# Designing a nanobody against an acidic face of a Microthrix DUF1269 protein

The surface this binder covers is rich in acid. Aspartates and glutamates from helices, a strand and the connecting loops ring a small greasy patch of valine and alanine. The target is a DUF1269 domain-containing protein from Microthrix, and the sequence may be one domain of it. The binder is a nanobody of 112 residues.

Both the structures and the outcomes here are computed, not measured: a structure prediction model's scoring of the interface decided whether each edit was called helpful or harmful.

Target sequence: MGYGPIEIIVVVFEGYQFTGEILPELKRLVDTGTITIIDGVFVRKDADGSITSQELDELTDDQNARALIDVLERVDALVSDEDIAELANEMEPGTAAALLAFEHTWAKPFQAAIVASGGKLRANVRVPGSVADEVFAAITELDS

Starting binder sequence: EVQLVESGGGLVQAGGSLRLSCVASGITVKNRKLAWYRQPPGNERDWVATIKKRGIDYADSVKGRFTVSRDNAKNTLYLQMNSLEPEDTATYYCWDRRKDIWGQGTLVTVSS

Predicted complex (target, then binder):
Amino acid sequence: MGYGPIEIIVVVFEGYQFTGEILPELKRLVDTGTITIIDGVFVRKDADGSITSQELDELTDDQNARALIDVLERVDALVSDEDIAELANEMEPGTAAALLAFEHTWAKPFQAAIVASGGKLRANVRVPGSVADEVFAAITELDS
Amino acid sequence: EVQLVESGGGLVQAGGSLRLSCVASGITVKNRKLAWYRQPPGNERDWVATIKKRGIDYADSVKGRFTVSRDNAKNTLYLQMNSLEPEDTATYYCWDRRKDIWGQGTLVTVSS
């Protein structure tokens, strides 16, 4: 019927390597239906400033990557060349980035329950964990 | 079953152009990482170009002269070869890395 909430995240790496710890967790989230991948883009900015799109199989031979590669080949390129250029302009030379777009598929039953109860979802706001950490730290200091 | 079938090879004079085709079945070429290789007579296969979901990489020896493209409706990968030189003489293959499947190849002969 409809989509659940869509989220886009950008993860930046010092150096050129995608960490191996991310892939098992991403695969777990996809396999459990917690999220559905909409698009994924991997970008490298070389020391000379040149920009190269990278495929996941160029970053790792990890077996967890194999299933994700199949998913990424079946989805359309939602992230545009202009989006990639904007990201690359902000990247430091000698770094890499992953831009991931996904649906919070876990939230669909909750949305359905809201609708079945006669409710409408009016707003959905997401705050990065680091921002939430700052807010809670500030609250703790006010209580002291 | 995955099959790749190359065609379009032939005899061409130096400076000429030729377009090779690789028709795929059993896989979809859209977004798929596919490559062109060539094997000069008496030599090993050399990488020519790789087309990815985003972007195309070329060997230095063909950059600016060769262009890879795909036609998703025809499920076909193309190699446009311009400014051909006798050193481009080879059997040209397309390759699917994921399944490790090669086509049978198409011979290109560039006469001086």

Residue numbers count straight along each chain, not by an antibody numbering scheme.

Of the nine binder residues at the starting interface, eight were lysine or arginine. In CDR1, K30 paired with the target's D76, R32 with E73, and K33 with D57 and E58, while N31 hydrogen-bonded to the backbone of E73 and V75. In CDR2, K52 paired with E58, and K53 and R54 both reached D39. In CDR3, R97 paired with D57, and R98 with D70 and E73. Each candidate below was compared with the best design so far.

## R32N

The predicted affinity of the R32N variant, set against the starting design, came out behind, so R32 stayed. This CDR1 arginine lay against E73 on a target helix and formed a salt bridge with it. The model placed N32 without confidence. Asparagine is neutral, so the likely cost was the charge pairing with E73.

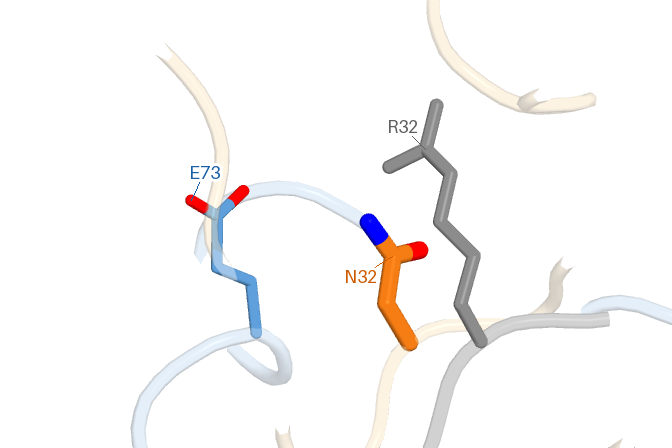
R32N in close-up, with the old side chain gray, the new one orange and the target's E73 blue. These views use one predicted model apiece and draw its polar contacts as dashes; only those that persist from model to model count as bonds in the text.

## R32E

With R32E, the binder likely ranked below the best design so far, and the arginine was kept again. The same contact with E73 was at stake, and the new side chain had no reliable placement. Glutamate would put a negative charge near a negative residue, so repulsion probably contributed.

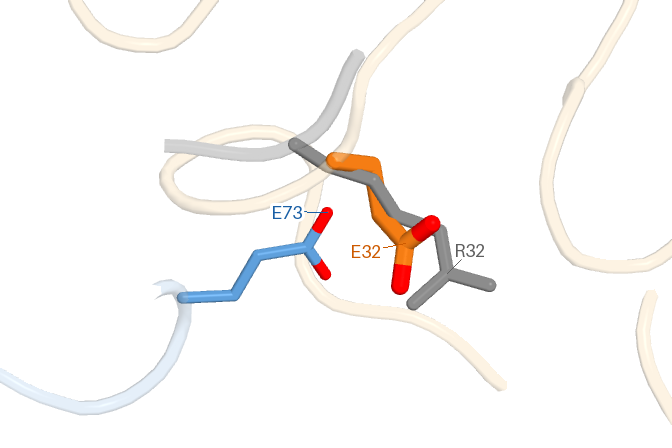
R32E laid onto the earlier design's pose, near the target's E73.

## R54K

Binding to the target after R54K was predicted to be reduced, and the edit was dropped. In CDR2, R54 formed a salt bridge with D39, hydrogen-bonded to the backbone of G40 and rested on V41 and A77. Lysine keeps the positive charge, so charge alone does not account for the loss. With K54 poorly resolved in the model, the contacts offer no firmer reason.

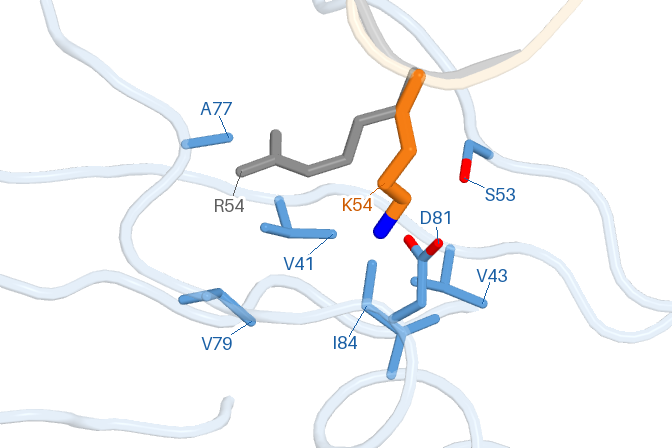
R54K laid onto the earlier design's pose, with target residues including V41, A77, V79 and I84.

## R54W

The predicted affinity of the R54W variant, set against the best design so far, came out behind, leaving R54 in place. Tryptophan offers a large aromatic surface to V41 and A77 but carries no charge for D39. The model did not settle on a position for it. Losing the charge may have outweighed any gain in greasy contact.

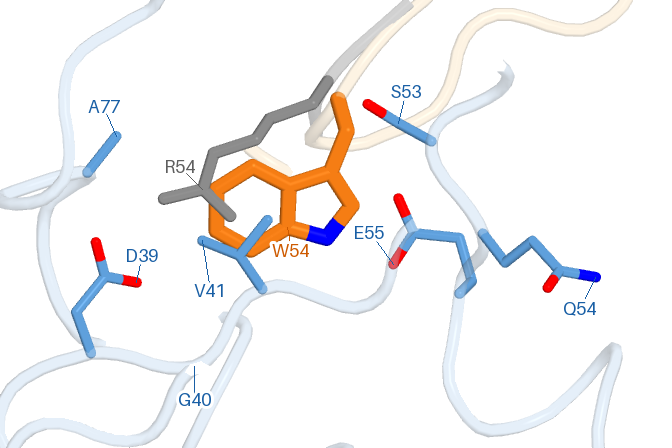
R54W laid onto the earlier design's pose, with target residues including D39, G40, V41 and A77.

## R97L

With R97L, the binder likely ranked below the best design so far, so R97 remained. This CDR3 arginine made a salt bridge with D57, on a target helix. Leucine cannot form one, which is the probable reason for the drop. Its own placement was uncertain.

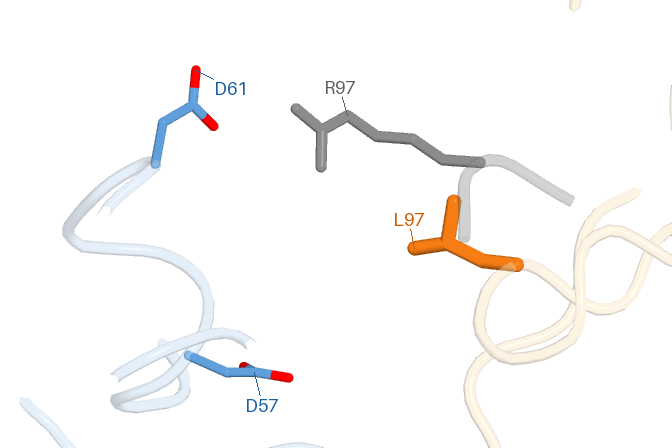
R97L in close-up, with the target's D57 and D61.

## R54Y

Binding to the target after R54Y was predicted to be much improved, and this edit was carried forward. Y54 gave up the salt bridge with D39 but kept a hydrogen bond to it. It also packed on D39, V41, A77 and V79, and hydrogen-bonded to the backbone of L78 and V79. Elsewhere, K33 now lay against E55 and E58. Tyrosine combines an aromatic ring with a polar hydroxyl, which plausibly suits a spot where valines and alanine sit beside an aspartate.

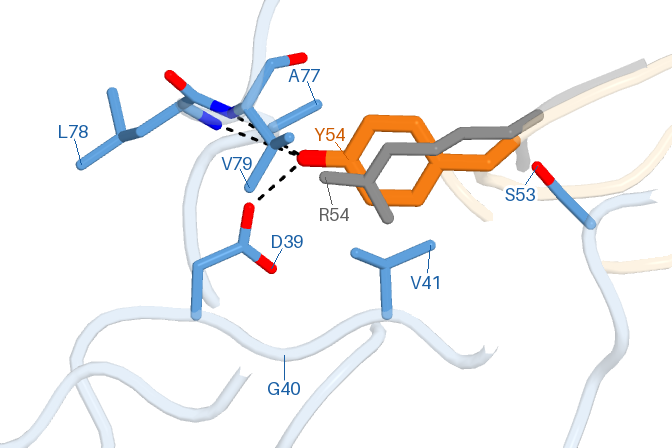
R54Y in close-up, with target residues including D39, V41, A77, L78 and V79.

## K53R

The predicted affinity of the K53R variant, set against the new best with Y54, came out far behind, and K53 was retained. This CDR2 lysine held a salt bridge with D39, hydrogen-bonded to the backbone of L72 and V75, and packed on A77, while its own backbone bonded to E55. R53 had no dependable position. The charge was unchanged, so the larger arginine head may simply have fitted less well among so many partners.

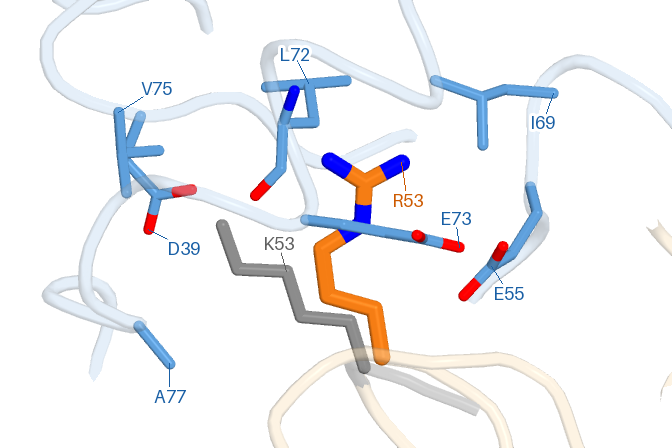
K53R laid onto the earlier design's pose, with target residues including D39, E55, L72, V75 and A77.

## Y54P

With Y54P, the binder likely ranked far below the best design so far, so Y54 stayed. Proline has neither the aromatic ring that covered V41, A77 and V79 nor the hydroxyl available for hydrogen bonding. The loss of both is a reasonable explanation, though the model gave no clear placement for P54.

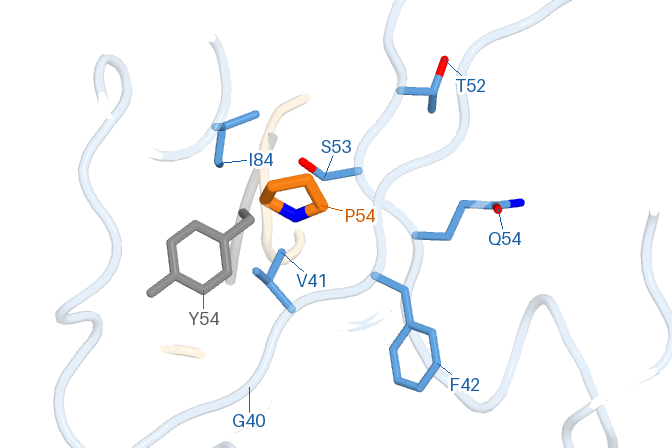
Y54P laid onto the earlier design's pose, with target residues including G40, V41, S53 and I84.

## K53L

Binding to the target after K53L was predicted to be greatly reduced, and the edit was not kept. Leucine could still offer a greasy surface to A77, but it has no charge for D39 and no polar group for the backbone of L72 and V75. Those missing polar contacts probably explain the fall. L53 itself was not placed with confidence.

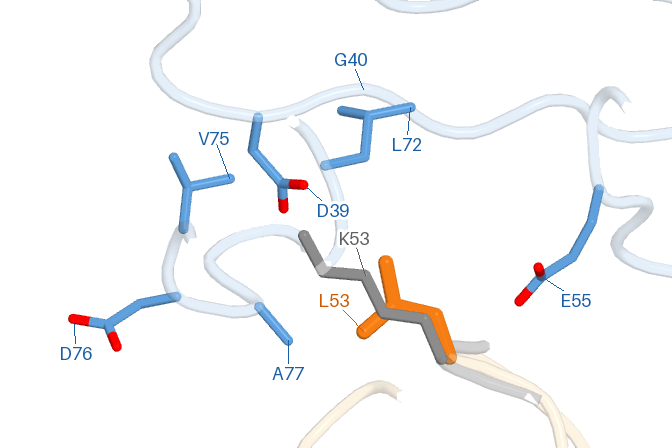
K53L laid onto the earlier design's pose, with target residues including D39, L72, V75 and A77.

## R97W

The predicted affinity of the R97W variant, set against the best design so far, came out far behind, and R97 was kept. With Y54 present, R97 made only slight contact with D57. W97 was modelled more snugly, against D57 and R66, so the local contacts do not explain so large a loss. The missing positive charge on an acidic surface is one possible factor.

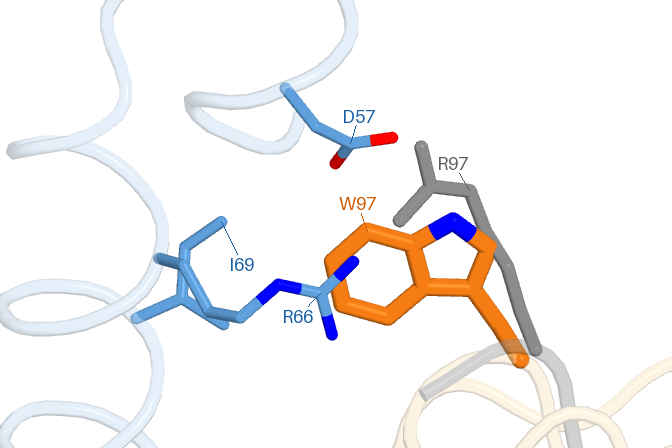
R97W in close-up, with the target's D57, R66 and I69.

## K52H

With K52H, the binder likely ranked far below the best design so far, so K52 held its place. This CDR2 lysine made a salt bridge with E58, packed on E55 and hydrogen-bonded to the backbone of S53. Histidine is shorter and usually mostly neutral near physiological pH, so it was probably a weaker partner for the glutamates. Its position was not resolved.

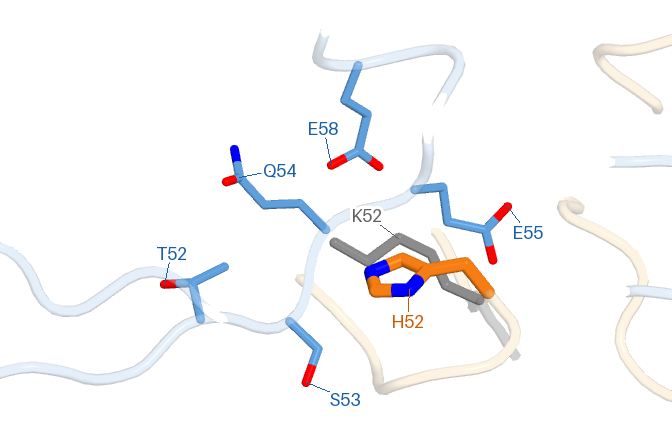
K52H laid onto the earlier design's pose, with target residues including S53, E55 and E58.

## Y54N

Binding to the target after Y54N was predicted to be greatly reduced, and tyrosine was kept. Asparagine is polar and could in principle still hydrogen-bond, but it has no ring to cover V41, A77 and V79. That lost surface is the likeliest cause, although N54 was not confidently modelled.

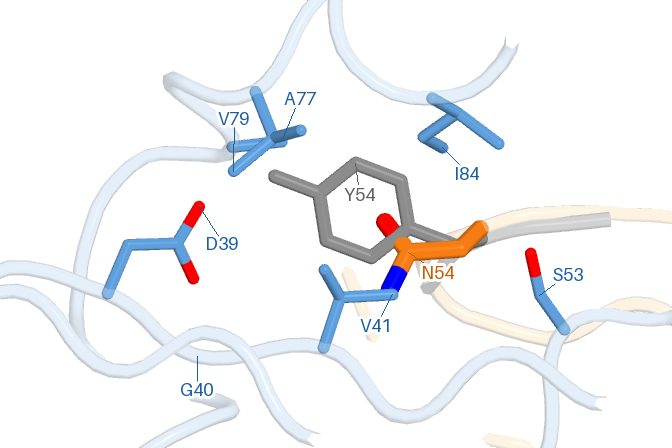
Y54N laid onto the earlier design's pose, with target residues including D39, V41, A77 and V79.

## R98N

The predicted affinity of the R98N variant, set against the best design so far, came out ahead, so N98 was carried forward with Y54. In CDR3, R98 had packed on I69 and E73 and paired with D70 and E73. N98 kept a hydrogen bond to E73, and its backbone bonded to R66. Neighboring R97 gained salt bridges with E55 and E73 and packed on I69, while K33 lost its salt bridge with D57 and its packing on E58. The smaller, neutral side chain may have left E73 more available to R97.

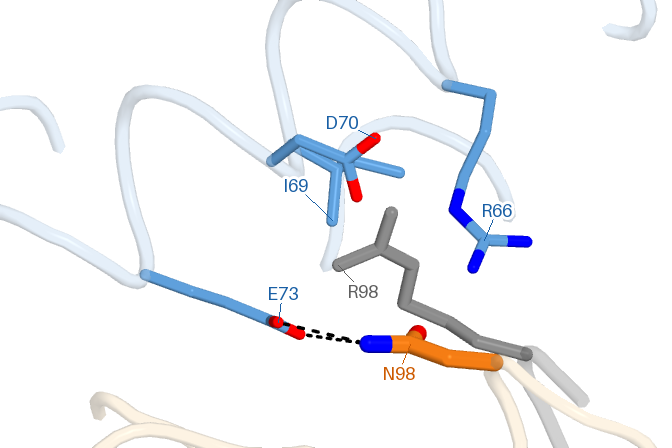
R98N in close-up, with the target's R66, I69, D70 and E73.

## N98S

With N98S, the binder likely ranked alongside the best design so far, and N98 was retained. S98 kept the hydrogen bond to E73 but lost the backbone bond to R66, while K33 regained its salt bridge with D57. Serine is also small, neutral and polar, which may be why the two were hard to separate.

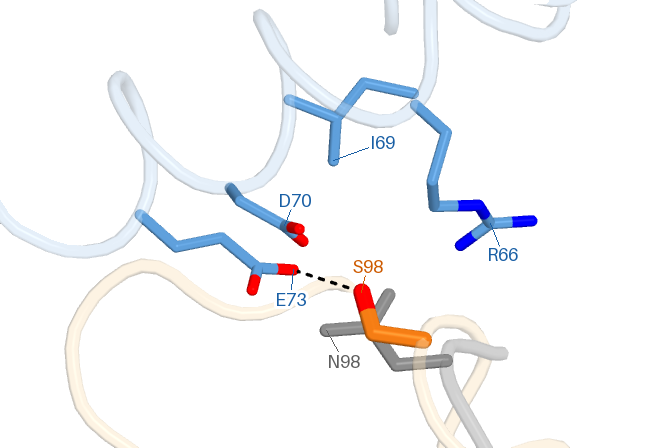
N98S in close-up, with the target's R66, I69, D70 and E73.

## K52H beside N98

Binding to the target after K52H, now tried in the design carrying both Y54 and N98, was predicted to be greatly reduced, and K52 stayed. The lysine's contacts with S53, E55 and E58 were as before, and histidine again lacked a clear placement. Weaker charge pairing remains the likely reason.

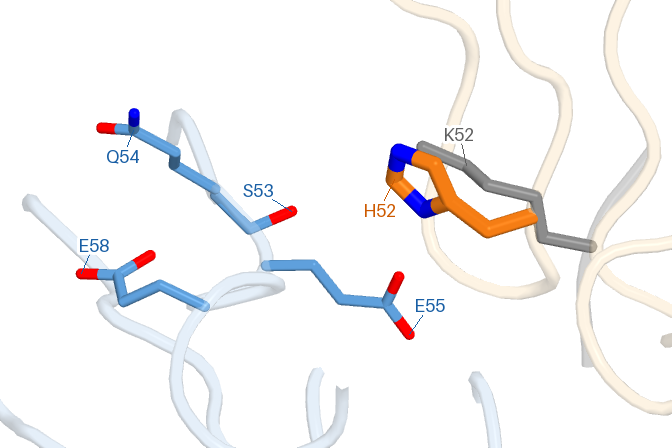
K52H in close-up in the design with N98, with the target's S53, Q54, E55 and E58.

## K52E

The predicted affinity of the K52E variant, set against the best design so far, came out far behind, and the edit was dropped. It would place a negative side chain where lysine had met E55 and E58, so repulsion is the natural inference. E52 had no trustworthy position in the model.

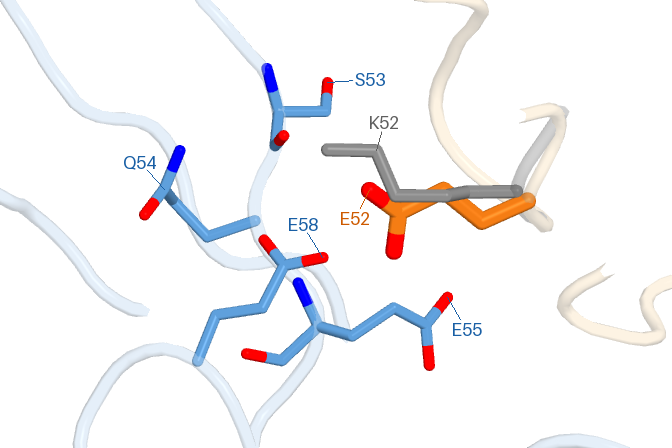
K52E laid onto the earlier design's pose, with the target's S53, Q54, E55 and E58.

## The design that came out best

The overall best carried R54Y and R98N, and was predicted to bind far better than the start. Confidence in its modelled interface was only moderate.

Final binder sequence: EVQLVESGGGLVQAGGSLRLSCVASGITVKNRKLAWYRQPPGNERDWVATIKKYGIDYADSVKGRFTVSRDNAKNTLYLQMNSLEPEDTATYYCWDRNKDIWGQGTLVTVSS

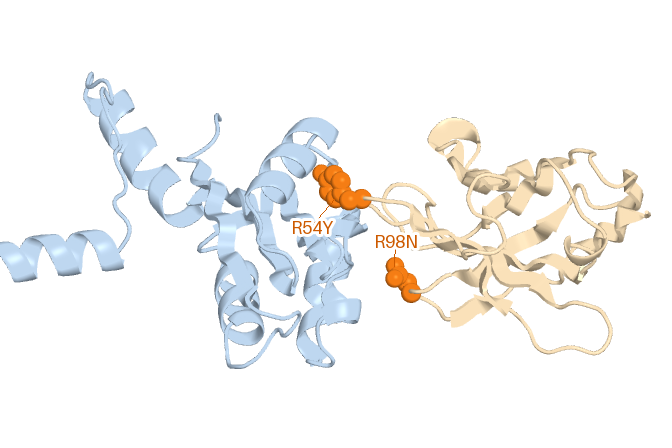
The whole final complex, with the target pale blue, the binder pale orange, and the side chains that differ from the start as orange spheres.

## What this target wants from a binder

The predictions favor a positively charged binder surface with one well-placed aromatic residue. In CDR2, K52 faces E55 and E58, and neither histidine nor glutamate replaced it well. K53 serves D39 and the backbone of L72 and V75. Leucine lost the charge and arginine kept it, yet both fell far behind, so this position seems to want lysine specifically.

Position 54 favors tyrosine, which covers V41, A77 and V79 while hydrogen-bonding to D39. Tryptophan and lysine each ranked below the original arginine, and proline and asparagine far below tyrosine. Neither an aromatic ring nor polarity appears to be enough alone.

In CDR1, R32 is best left positive beside E73. In CDR3, R97 should also stay arginine: leucine and tryptophan both lowered the ranking, and in the final model it pairs with E55, D57 and E73. Position 98 is the exception to the rule of positive charge, favoring a small polar residue, with asparagine and serine about equal.

K30, N31 and K33 also touch the target but were never varied, so their contacts are a reason for care, not evidence of need. Above all, avoid negative charge opposite the acidic helices, and do not assume that a residue of like charge can stand in for another.